The target is a VbhA family antitoxin protein from Enterobacteriaceae. Its binding site spans helices from both ends of the chain, along with strands and loops between them, and mixes hydrophobic side chains with many acidic ones.

Target sequence: MSTTQIEEDWRRKAVNGVISSFQLEGEAITDEFKILLEDYINGKISTDEVLAMVSDEPTTTEYDYEITPRTLGLGGGWNLRLLENGEEVGGGVFPLPEHCDFRDEKALQTLLDSLYEDALAEASAWLASR

The starting design was an arginine-rich, three-helix minibinder of 85 residues: DPDLDTATLRAILMIRRFARRGERSFDELEREIERSFRYLRRYLQRRLQPRNPEEYRRFVRRLQRNLRLLRRLIRRLRRRRRRRQ

This is the structural model for those sequences.
């Protein structure tokens, strides 16, 4: 069995699992969307492209954000990017505290989650002011 | 990544169902999707970051890109509903 066929099989399994869940809830999937899902299964498009195809690009200004991890060498934590029409116009850095104890993995995870929430709160406030 | 693809496809279907039924607010829908992706990120952080931090960083960047596109889809649906009212 080829790598391409293995990938097609798990994509089909993923699609079928998601569709079955929604159909059990009485949700109909349009024929148009089924075509896009088949293209995804066959590897012709990615999920990113499925999203792009179902989205209309408006003429109005679009505001958004991204929160991405920082390497430990740069202080860890998160980078916040504030986006206007996909272009970064602001942001912030949410680093781990100096002398952070990495030996306690649960404490580190909790701290990273707290810093993520701080970044999300800043992003949310920025979006609300737009 | 099969987990990210599954989460993304589920989110697309949730948004499309909401558009047809209109049973809850767009804010609630967006929060549910954000929570789902936050859970996935935390799960894979524990699994991937210790063993392959570069793969984990690539995963998070792709996850954040998908969230951005999903938020764009939600904003498009908000504008459609306003125009129809």
């Amino acid at each position: 069995m080829s790598t391409t066929q293995i990938e097609e099989d798990w994509r089909r399994k993923a699609v079928n699992g998601v569709i079955s869940s929604f159909q059990l809830e009485g949700e109909a999937i349009t024929d148009e969307f089924k075509i896009l899902l088949e293209d995804y299964i066959n590897g012709k498009i990615s999920t990113d492209e499925v999203l792009a195809m179902v989205s209309d690009e408006p003429t109005t200004t679009e505001y958004d954000y991204e929160i991405t991890p920082r390497t430990l060498g740069l202080g860890g934590g998160w980078n916040l990017r504030l986006l206007e029409n996909g272009e970064e116009v602001g942001g912030g850095v949410f680093p781990l505290p100096e002398h952070c104890d990495f030996r306690d993995e649960k404490a580190l995870q909790t701290l990273l989650d707290s810093l993520y929430e701080d970044a999300l709160a800043e992003a949310s406030a920025w979006l609300a002011s737009r | 990544d099969p987990d990210l693809d599954t989460a993304t496809l589920r989110a697309i279907l949730m948004i499309r169902r909401f558009a047809r039924r209109g049973e809850r607010s767009f804010d609630e829908l967006e929060r549910e999707i954000e929570r789902s992706f936050r859970y996935l990120r935390r799960y894979l952080q524990r699994r991937l970051q210790p063993r392959n931090p570069e793969e984990y960083r690539r995963f998070v960047r792709r996850l954040q890109r998908n969230l951005r596109l999903l938020r764009r889809l939600i904003r498009r649906l908000r504008r459609r509903r306003r125009r129809r009212q």

Every structure and effect described here came from computational prediction, and none was measured. Each mutant was made from the running best, initially the starting design, and its replacements were carried forward only where stated.

With Arg21Lys, predicted binding stayed put. In the binder's first helix, Arg21 had formed a salt bridge with target Glu27 and a hydrogen bond to the backbone of target Glu25. Lysine kept the charge but made no lasting contact, which suggested that those interactions contributed little.

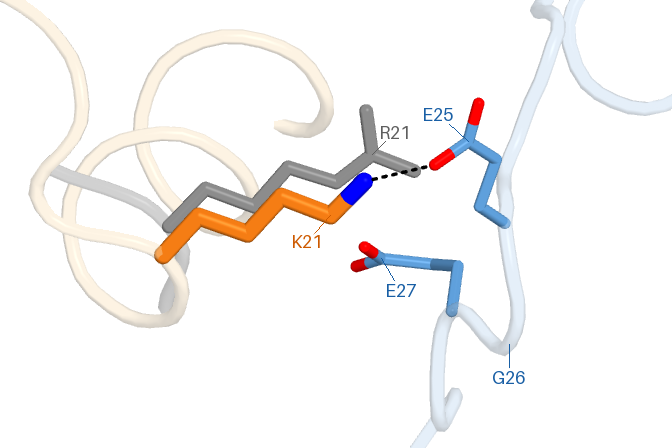
Arg21Lys is shown near target Glu25, Gly26 and Glu27, with the old side chain gray, the new one orange and target residues blue. These views use one predicted model apiece and draw its polar contacts as dashes; a bond that most other predictions lack is treated as absent in the text.

In models of the complex, Asp5Tyr + Arg16Lys + Arg79Tyr bound less favorably than the running best. In the first helix, Asp5 had hydrogen-bonded to target Tyr40 and Thr47, and Arg16 to target Thr30, while Arg79 in the third had paired with target Glu62. The mutant could not be placed reliably. Disrupted polar contacts were a plausible cause, but no single replacement could be blamed.

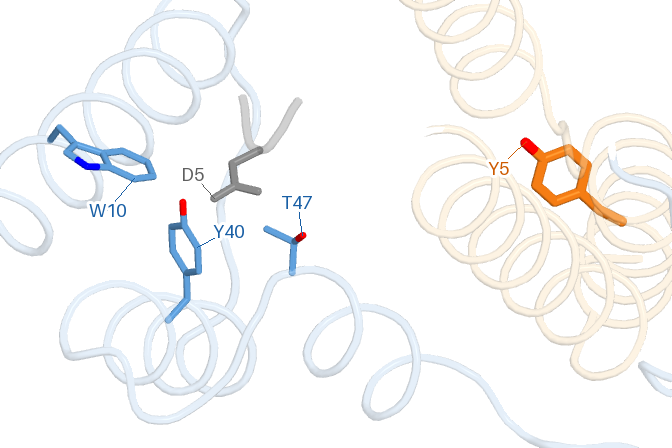
Asp5Tyr is shown with target Trp10, Tyr40 and Thr47, the mutant laid onto the earlier design's pose.

Binding was evaluated for Thr8Ile, which hurt it in the prediction. Thr8, in the first helix, had rested against target Thr47 and Leu51. Isoleucine removed a hydroxyl and added bulk, but the mutant's placement was too uncertain for contacts to explain the loss.

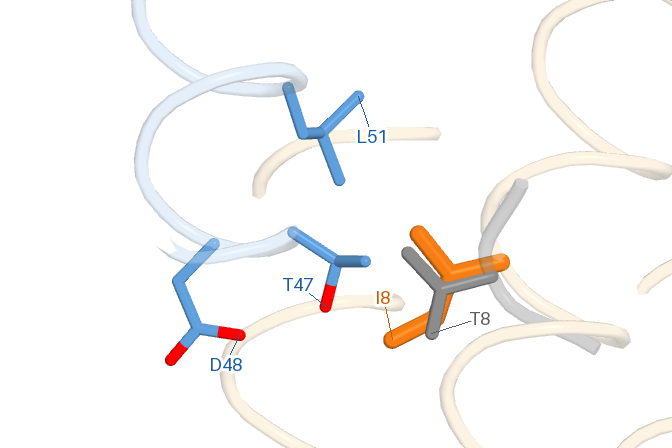
Thr8Ile is shown beside target Thr47, Asp48 and Leu51.

Given Arg21Ser, computed binding stayed level. The short serine gave up the links to target Glu25 and Glu27, and binder Arg10 also lost touch with target Phe22. Together with the lysine result, this implied that position 21 needed neither length nor positive charge.

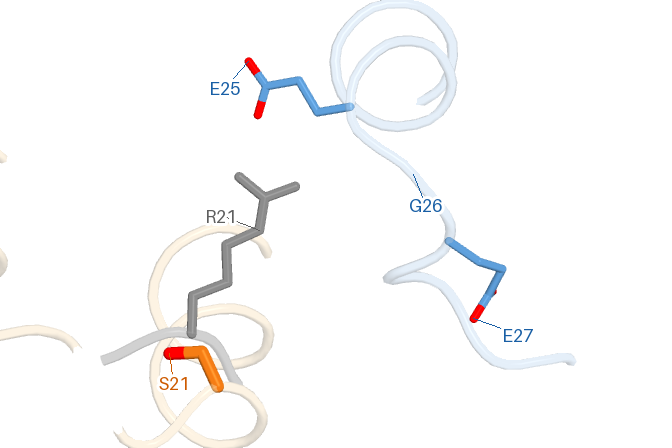
Arg21Ser is shown near target Glu25, Gly26 and Glu27.

For the binder carrying Pro2Asp, predicted association was on par with the running best. At the start of the first helix, aspartate lay against target Trp10 as proline had, and added a hydrogen bond to it. Binder Arg21, Arg42 and Gln45 each lost a polar interaction, possibly offsetting that gain.

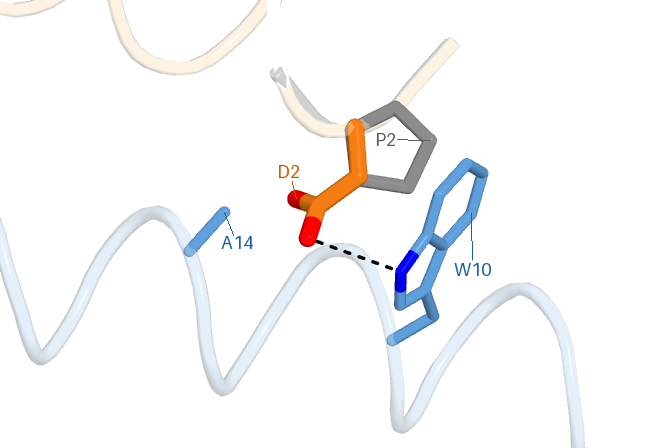
Pro2Asp is shown with target Trp10 and Ala14, the old binder laid onto the new pose.

With Arg41Met, predicted binding went up, and this mutant became the running best. Arg41, in the second helix, had lain against target Trp78 and Tyr116 and formed a salt bridge with Asp113. Methionine instead contacted target Pro69 and Tyr116, while binder Glu34 gained contacts with target Tyr116 and Leu120, and binder Arg38 with target Trp78. A flexible, uncharged side chain probably suited these ring-shaped neighbors better.

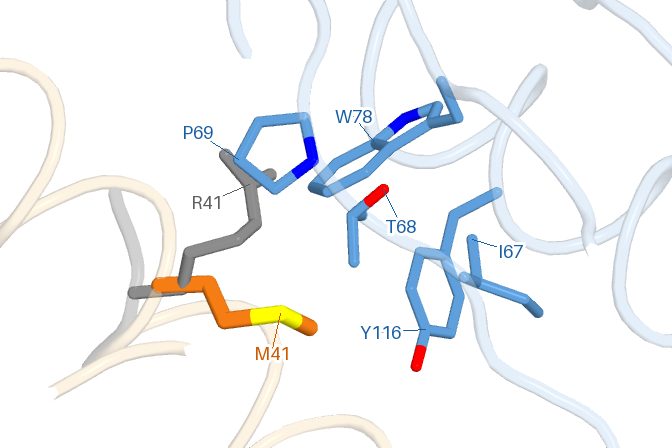
Arg41Met is shown with target Ile67, Thr68, Pro69, Trp78 and Tyr116, the old binder laid onto the new pose.

In the modelled complex, the Arg10Asn mutant bound about as favorably as the running best. This first-helix arginine had touched target Val18 and Phe22, whereas the shorter asparagine reached only Val18. Contact with Phe22 from this position appeared dispensable.

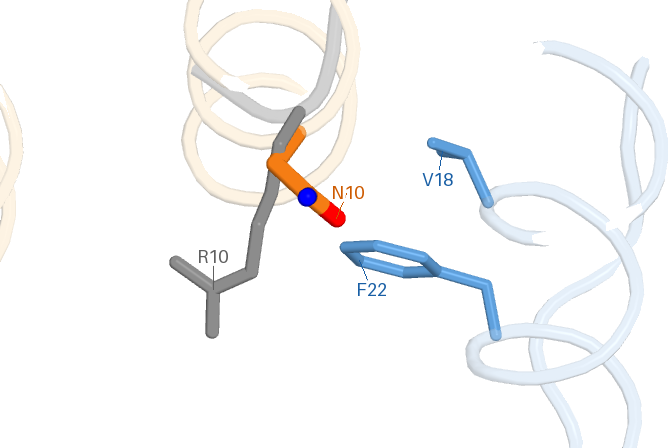
Arg10Asn is shown beside target Val18 and Phe22.

Binding was next evaluated for Arg10Lys + Arg38Lys + Arg71Asp, which was predicted to hurt it. Lys10 only grazed target Val18 and Phe22. In the second helix, Arg38 had lain against target Trp78 and Tyr116 and paired with Asp113 and Glu117; in the third, Arg71 had hydrogen-bonded to target Tyr65. Neither Lys38 nor Asp71 held a steady contact. Arginine's flat, charged end suits both aromatic and acidic neighbors, so either loss could have mattered, but the effects were not separated.

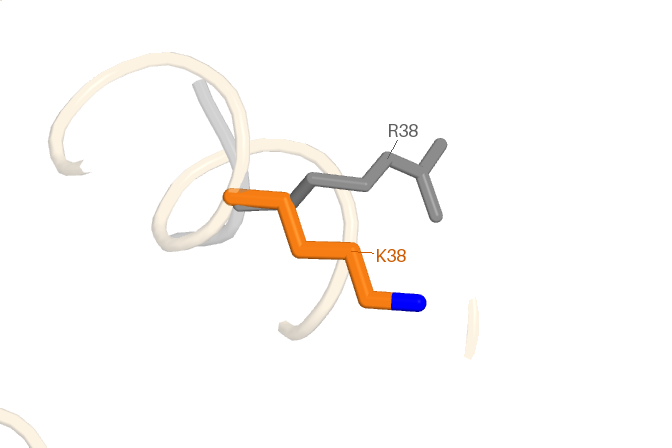
Arg38Lys is shown with the old binder laid onto the new pose and no target residue close enough to draw.

Modelled binding to the target, given Arg76Lys, stayed level. Late in the third helix, lysine retained arginine's contact with target Asp56 and added a salt bridge to it. Such a pair on a loop may gain little because water competes for both charges.

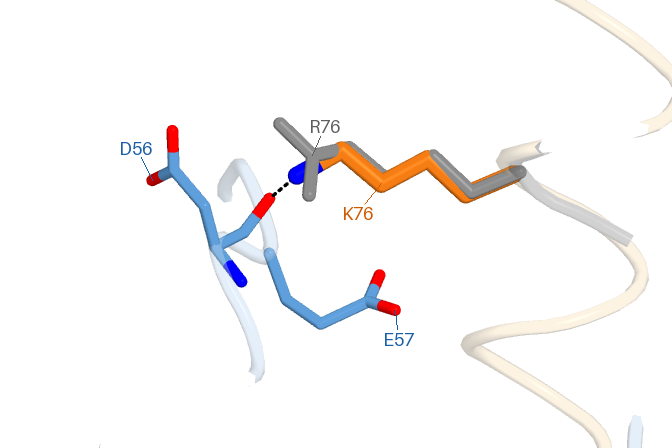
Arg76Lys is shown near target Asp56 and Glu57.

For the binder carrying Gln49Glu, predicted association was favored over the running best, and the replacement was kept. At the end of the second helix, glutamine had only brushed target Thr71, but glutamate hydrogen-bonded to it. A carboxylate is a stronger hydrogen-bond acceptor than an amide, which may have helped it engage this loop.

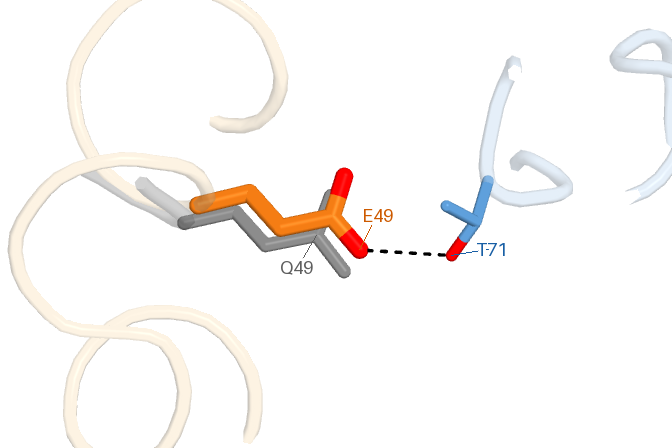
Gln49Glu is shown beside target Thr71.

Thr8Ile, now tried alongside Met41 and Glu49, left predicted affinity about as it was. Isoleucine touched target Thr47 as threonine had, while binder Ile12 gained contact with target Val50 and binder Arg76 lost its packing against target Asp56. The earlier penalty for this replacement evidently depended on the rest of the binder.

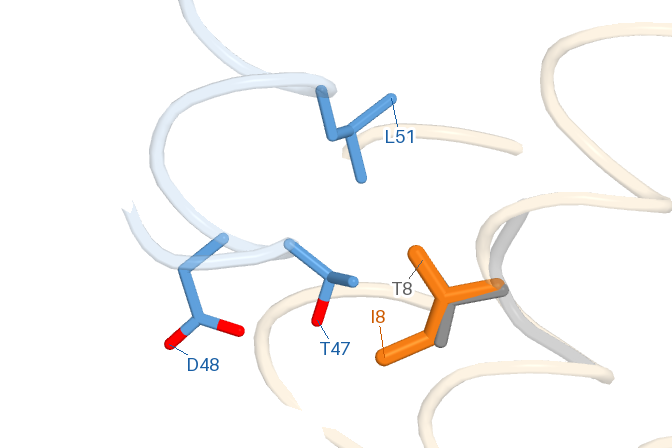
Thr8Ile is shown with target Thr47, Asp48 and Leu51.

In models of the complex, the Glu34Asp mutant bound about as well as the running best. Glu34, in the second helix, had hydrogen-bonded to target Tyr65 and Tyr116 and touched Leu120. The shorter aspartate engaged only Tyr116, but kept that hydrogen bond, which may have been enough.

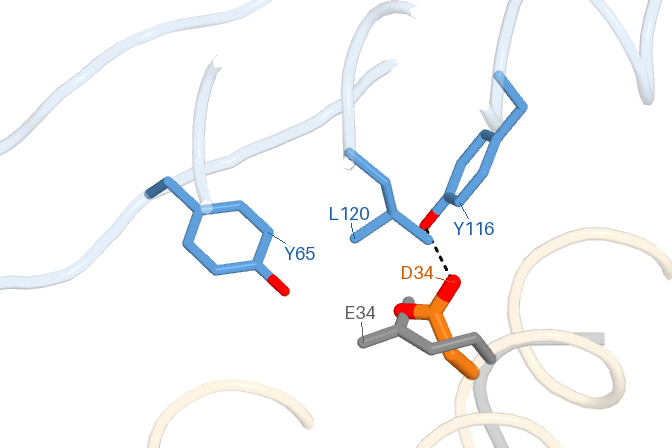
Glu34Asp is shown among target Tyr65, Tyr116 and Leu120.

When Glu49Val was evaluated, it hurt computed binding. Valine's short, nonpolar side chain could not reproduce the hydrogen bond to target Thr71 and found no other stable partner. This supported the inference from Gln49Glu that a good acceptor was useful here.

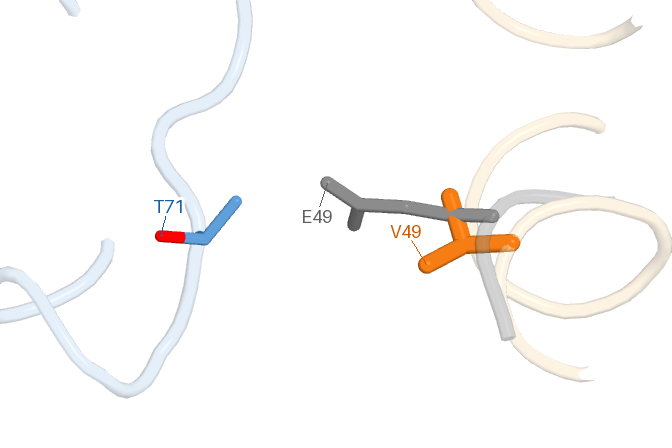
Glu49Val is shown near target Thr71.

Given Arg42Ile, predicted binding rose, and the replacement was carried forward. In the second helix, Arg42 had contacted target Trp78, Gln109 and Leu112 and formed a salt bridge with Glu105. Isoleucine kept just the hydrophobic partners, Trp78 and Leu112. Binder Met41 also settled against target Trp78, and binder Gln45 against target Leu72. As at position 41, nonpolar packing seemed worth more than a salt bridge.

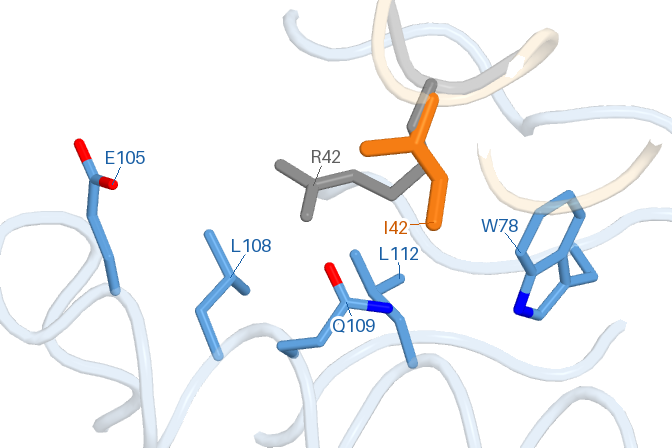
Arg42Ile is shown with target Trp78, Glu105, Leu108, Gln109 and Leu112.

For the binder carrying Asn66Val, modelled association was disfavored relative to the running best. Asn66, in the third helix, had hydrogen-bonded to target Asp48 and rested on Leu51. Valine scarcely reached either, and binder Arg62 lost its hydrogen bond to target Thr47. This spot probably needed a side chain able to donate a hydrogen bond.

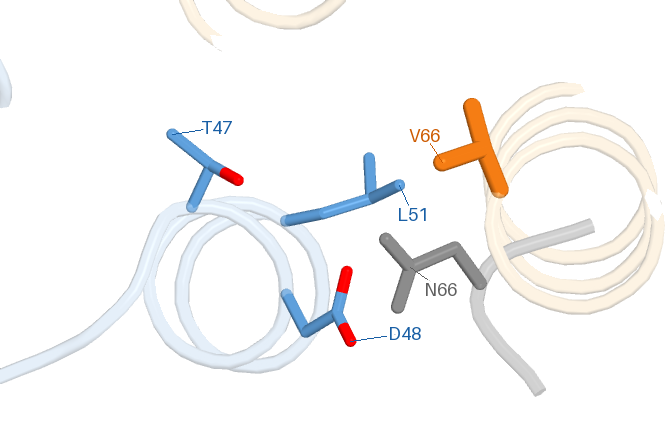
Asn66Val is shown beside target Thr47, Asp48 and Leu51.

Thr8Met + Asn66Asp + Arg71Tyr greatly weakened predicted affinity. The original residues had contacted target Thr47, Asp48 and Tyr65, respectively, and no dependable arrangement emerged for the mutant. Binder Asp66 would have put a negative charge beside target Asp48, and Tyr71 might not have preserved arginine's hydrogen bonds, but these remained untested explanations of a combined result.

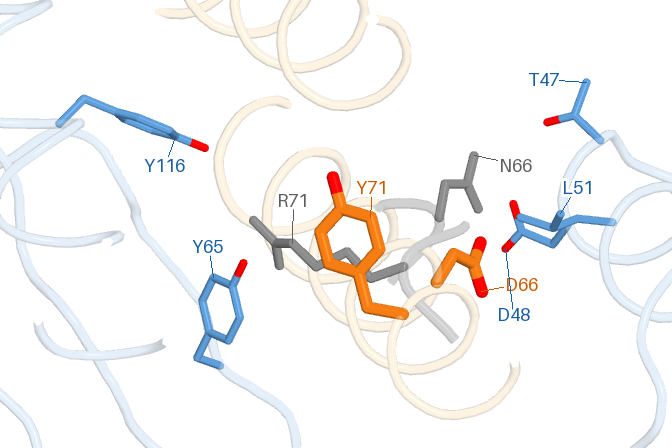
Asn66Asp + Arg71Tyr is shown with target Thr47, Asp48, Leu51, Tyr65 and Tyr116, the mutant laid onto the earlier design's pose.

With Ile42Glu, predicted binding went down sharply. Glutamate still touched target Trp78 and gained a hydrogen bond to Gln109, but it lost Leu112 and sat close to the negatively charged Asp113. Binder Tyr39, Met41 and Gln45 also lost packing contacts. Repulsion and poorer hydrophobic contact would explain the order at position 42: isoleucine first, then arginine, then glutamate.

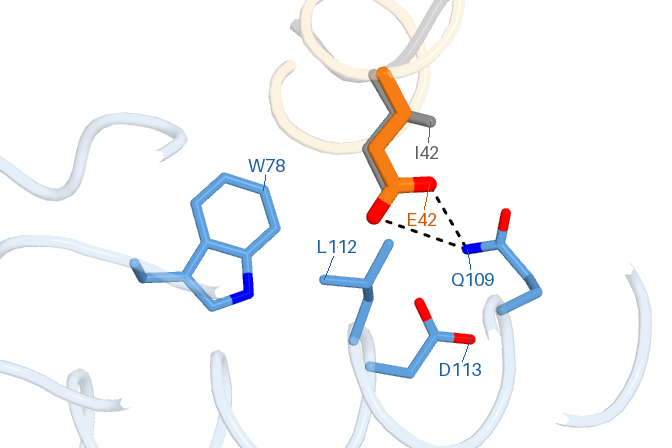
Ile42Glu is shown among target Trp78, Gln109, Leu112 and Asp113.

In the modelled complex, Pro2Arg + Thr8Ile + Tyr56Phe bound more favorably than the running best, and all three were kept. Arg2 and Ile8 preserved the contacts with target Trp10 and Thr47. In the third helix, Phe56 sat against target Pro69, which tyrosine had only skimmed. Binder Val60 also reached Pro69, and binder Glu49 gained a hydrogen bond to the backbone of target Leu72. A closer fit around the proline was a plausible reason, although no mutant isolated Tyr56Phe.

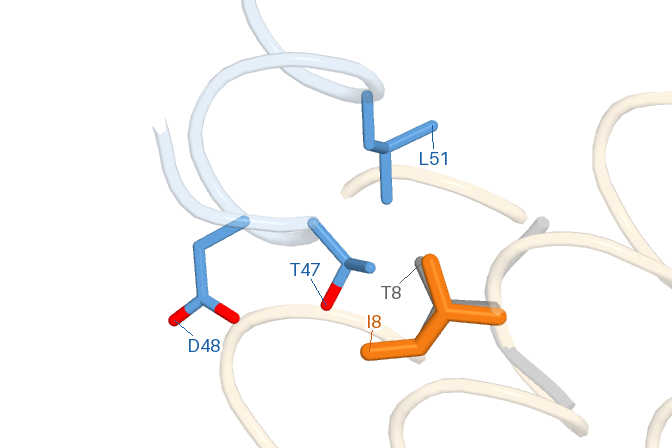
Thr8Ile is shown near target Thr47, Asp48 and Leu51.

Binding was evaluated for Arg10Asn + Glu34Met + Asn66Val, which hurt it severely in the prediction. Position 10 made only glancing contact before and after. Met34 lost glutamate's hydrogen bond to target Tyr116, and Val66 kept target Leu51 but lost Asp48. Binder Arg71 also lost a hydrogen bond to target Tyr65. Asn66Val had been harmful alone and Arg10Asn neutral, both in earlier designs, so valine likely contributed, while methionine's share remained unknown.

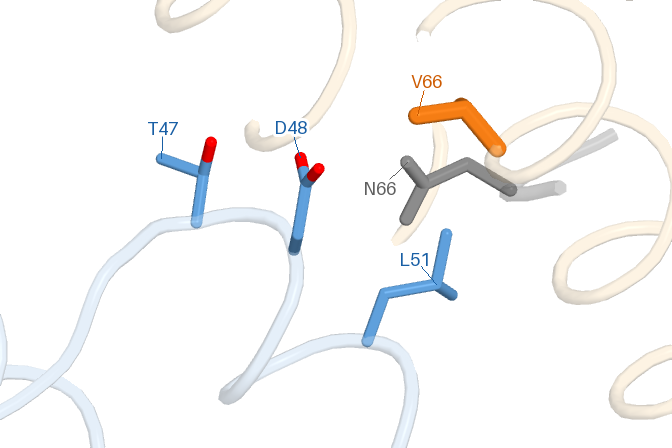
Asn66Val is shown with target Thr47, Asp48 and Leu51.

The best design overall carried Pro2Arg + Thr8Ile + Arg41Met + Arg42Ile + Gln49Glu + Tyr56Phe. It was predicted to bind far better than the start, with a confidently modelled interface.

Final sequence: DRDLDTAILRAILMIRRFARRGERSFDELEREIERSFRYLMIYLQRRLEPRNPEEFRRFVRRLQRNLRLLRRLIRRLRRRRRRRQ

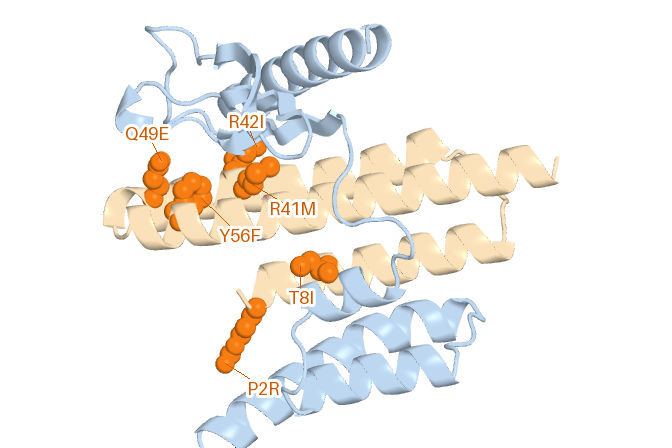
The whole final complex is shown with the target pale blue, the binder pale orange and side chains that differ from the start as orange spheres.

For a binder against this target, the predictions most clearly favored hydrophobic side chains, methionine at 41 and isoleucine at 42, against target Pro69, Trp78 and Leu112. Binder Phe56 joined that patch, though its support came only from a combined mutant. They also favored specific polar partners: glutamate at 49 for the loop around target Thr71 and Leu72, and asparagine at 66 for target Asp48. Less direct evidence favored keeping an acid at 34 for target Tyr116, Arg38 for target Trp78, Asp113 and Glu117, and Arg71 for target Tyr65.

The modelled interface also rested on binder Leu9, Ile12, Leu13, Met14, Leu69 and Leu70, which covered target residues including Phe22, Phe33, Tyr40 and Leu51 but were never varied. Binder positions 2, 10, 21 and 76 tolerated the single replacements tried, while isoleucine at 8 depended on context. The predictions argued against an acid at 42 near target Asp113, against valine in place of the hydrogen-bonding residues at 49 and 66, and against assuming that every salt bridge to this acidic target was worth keeping.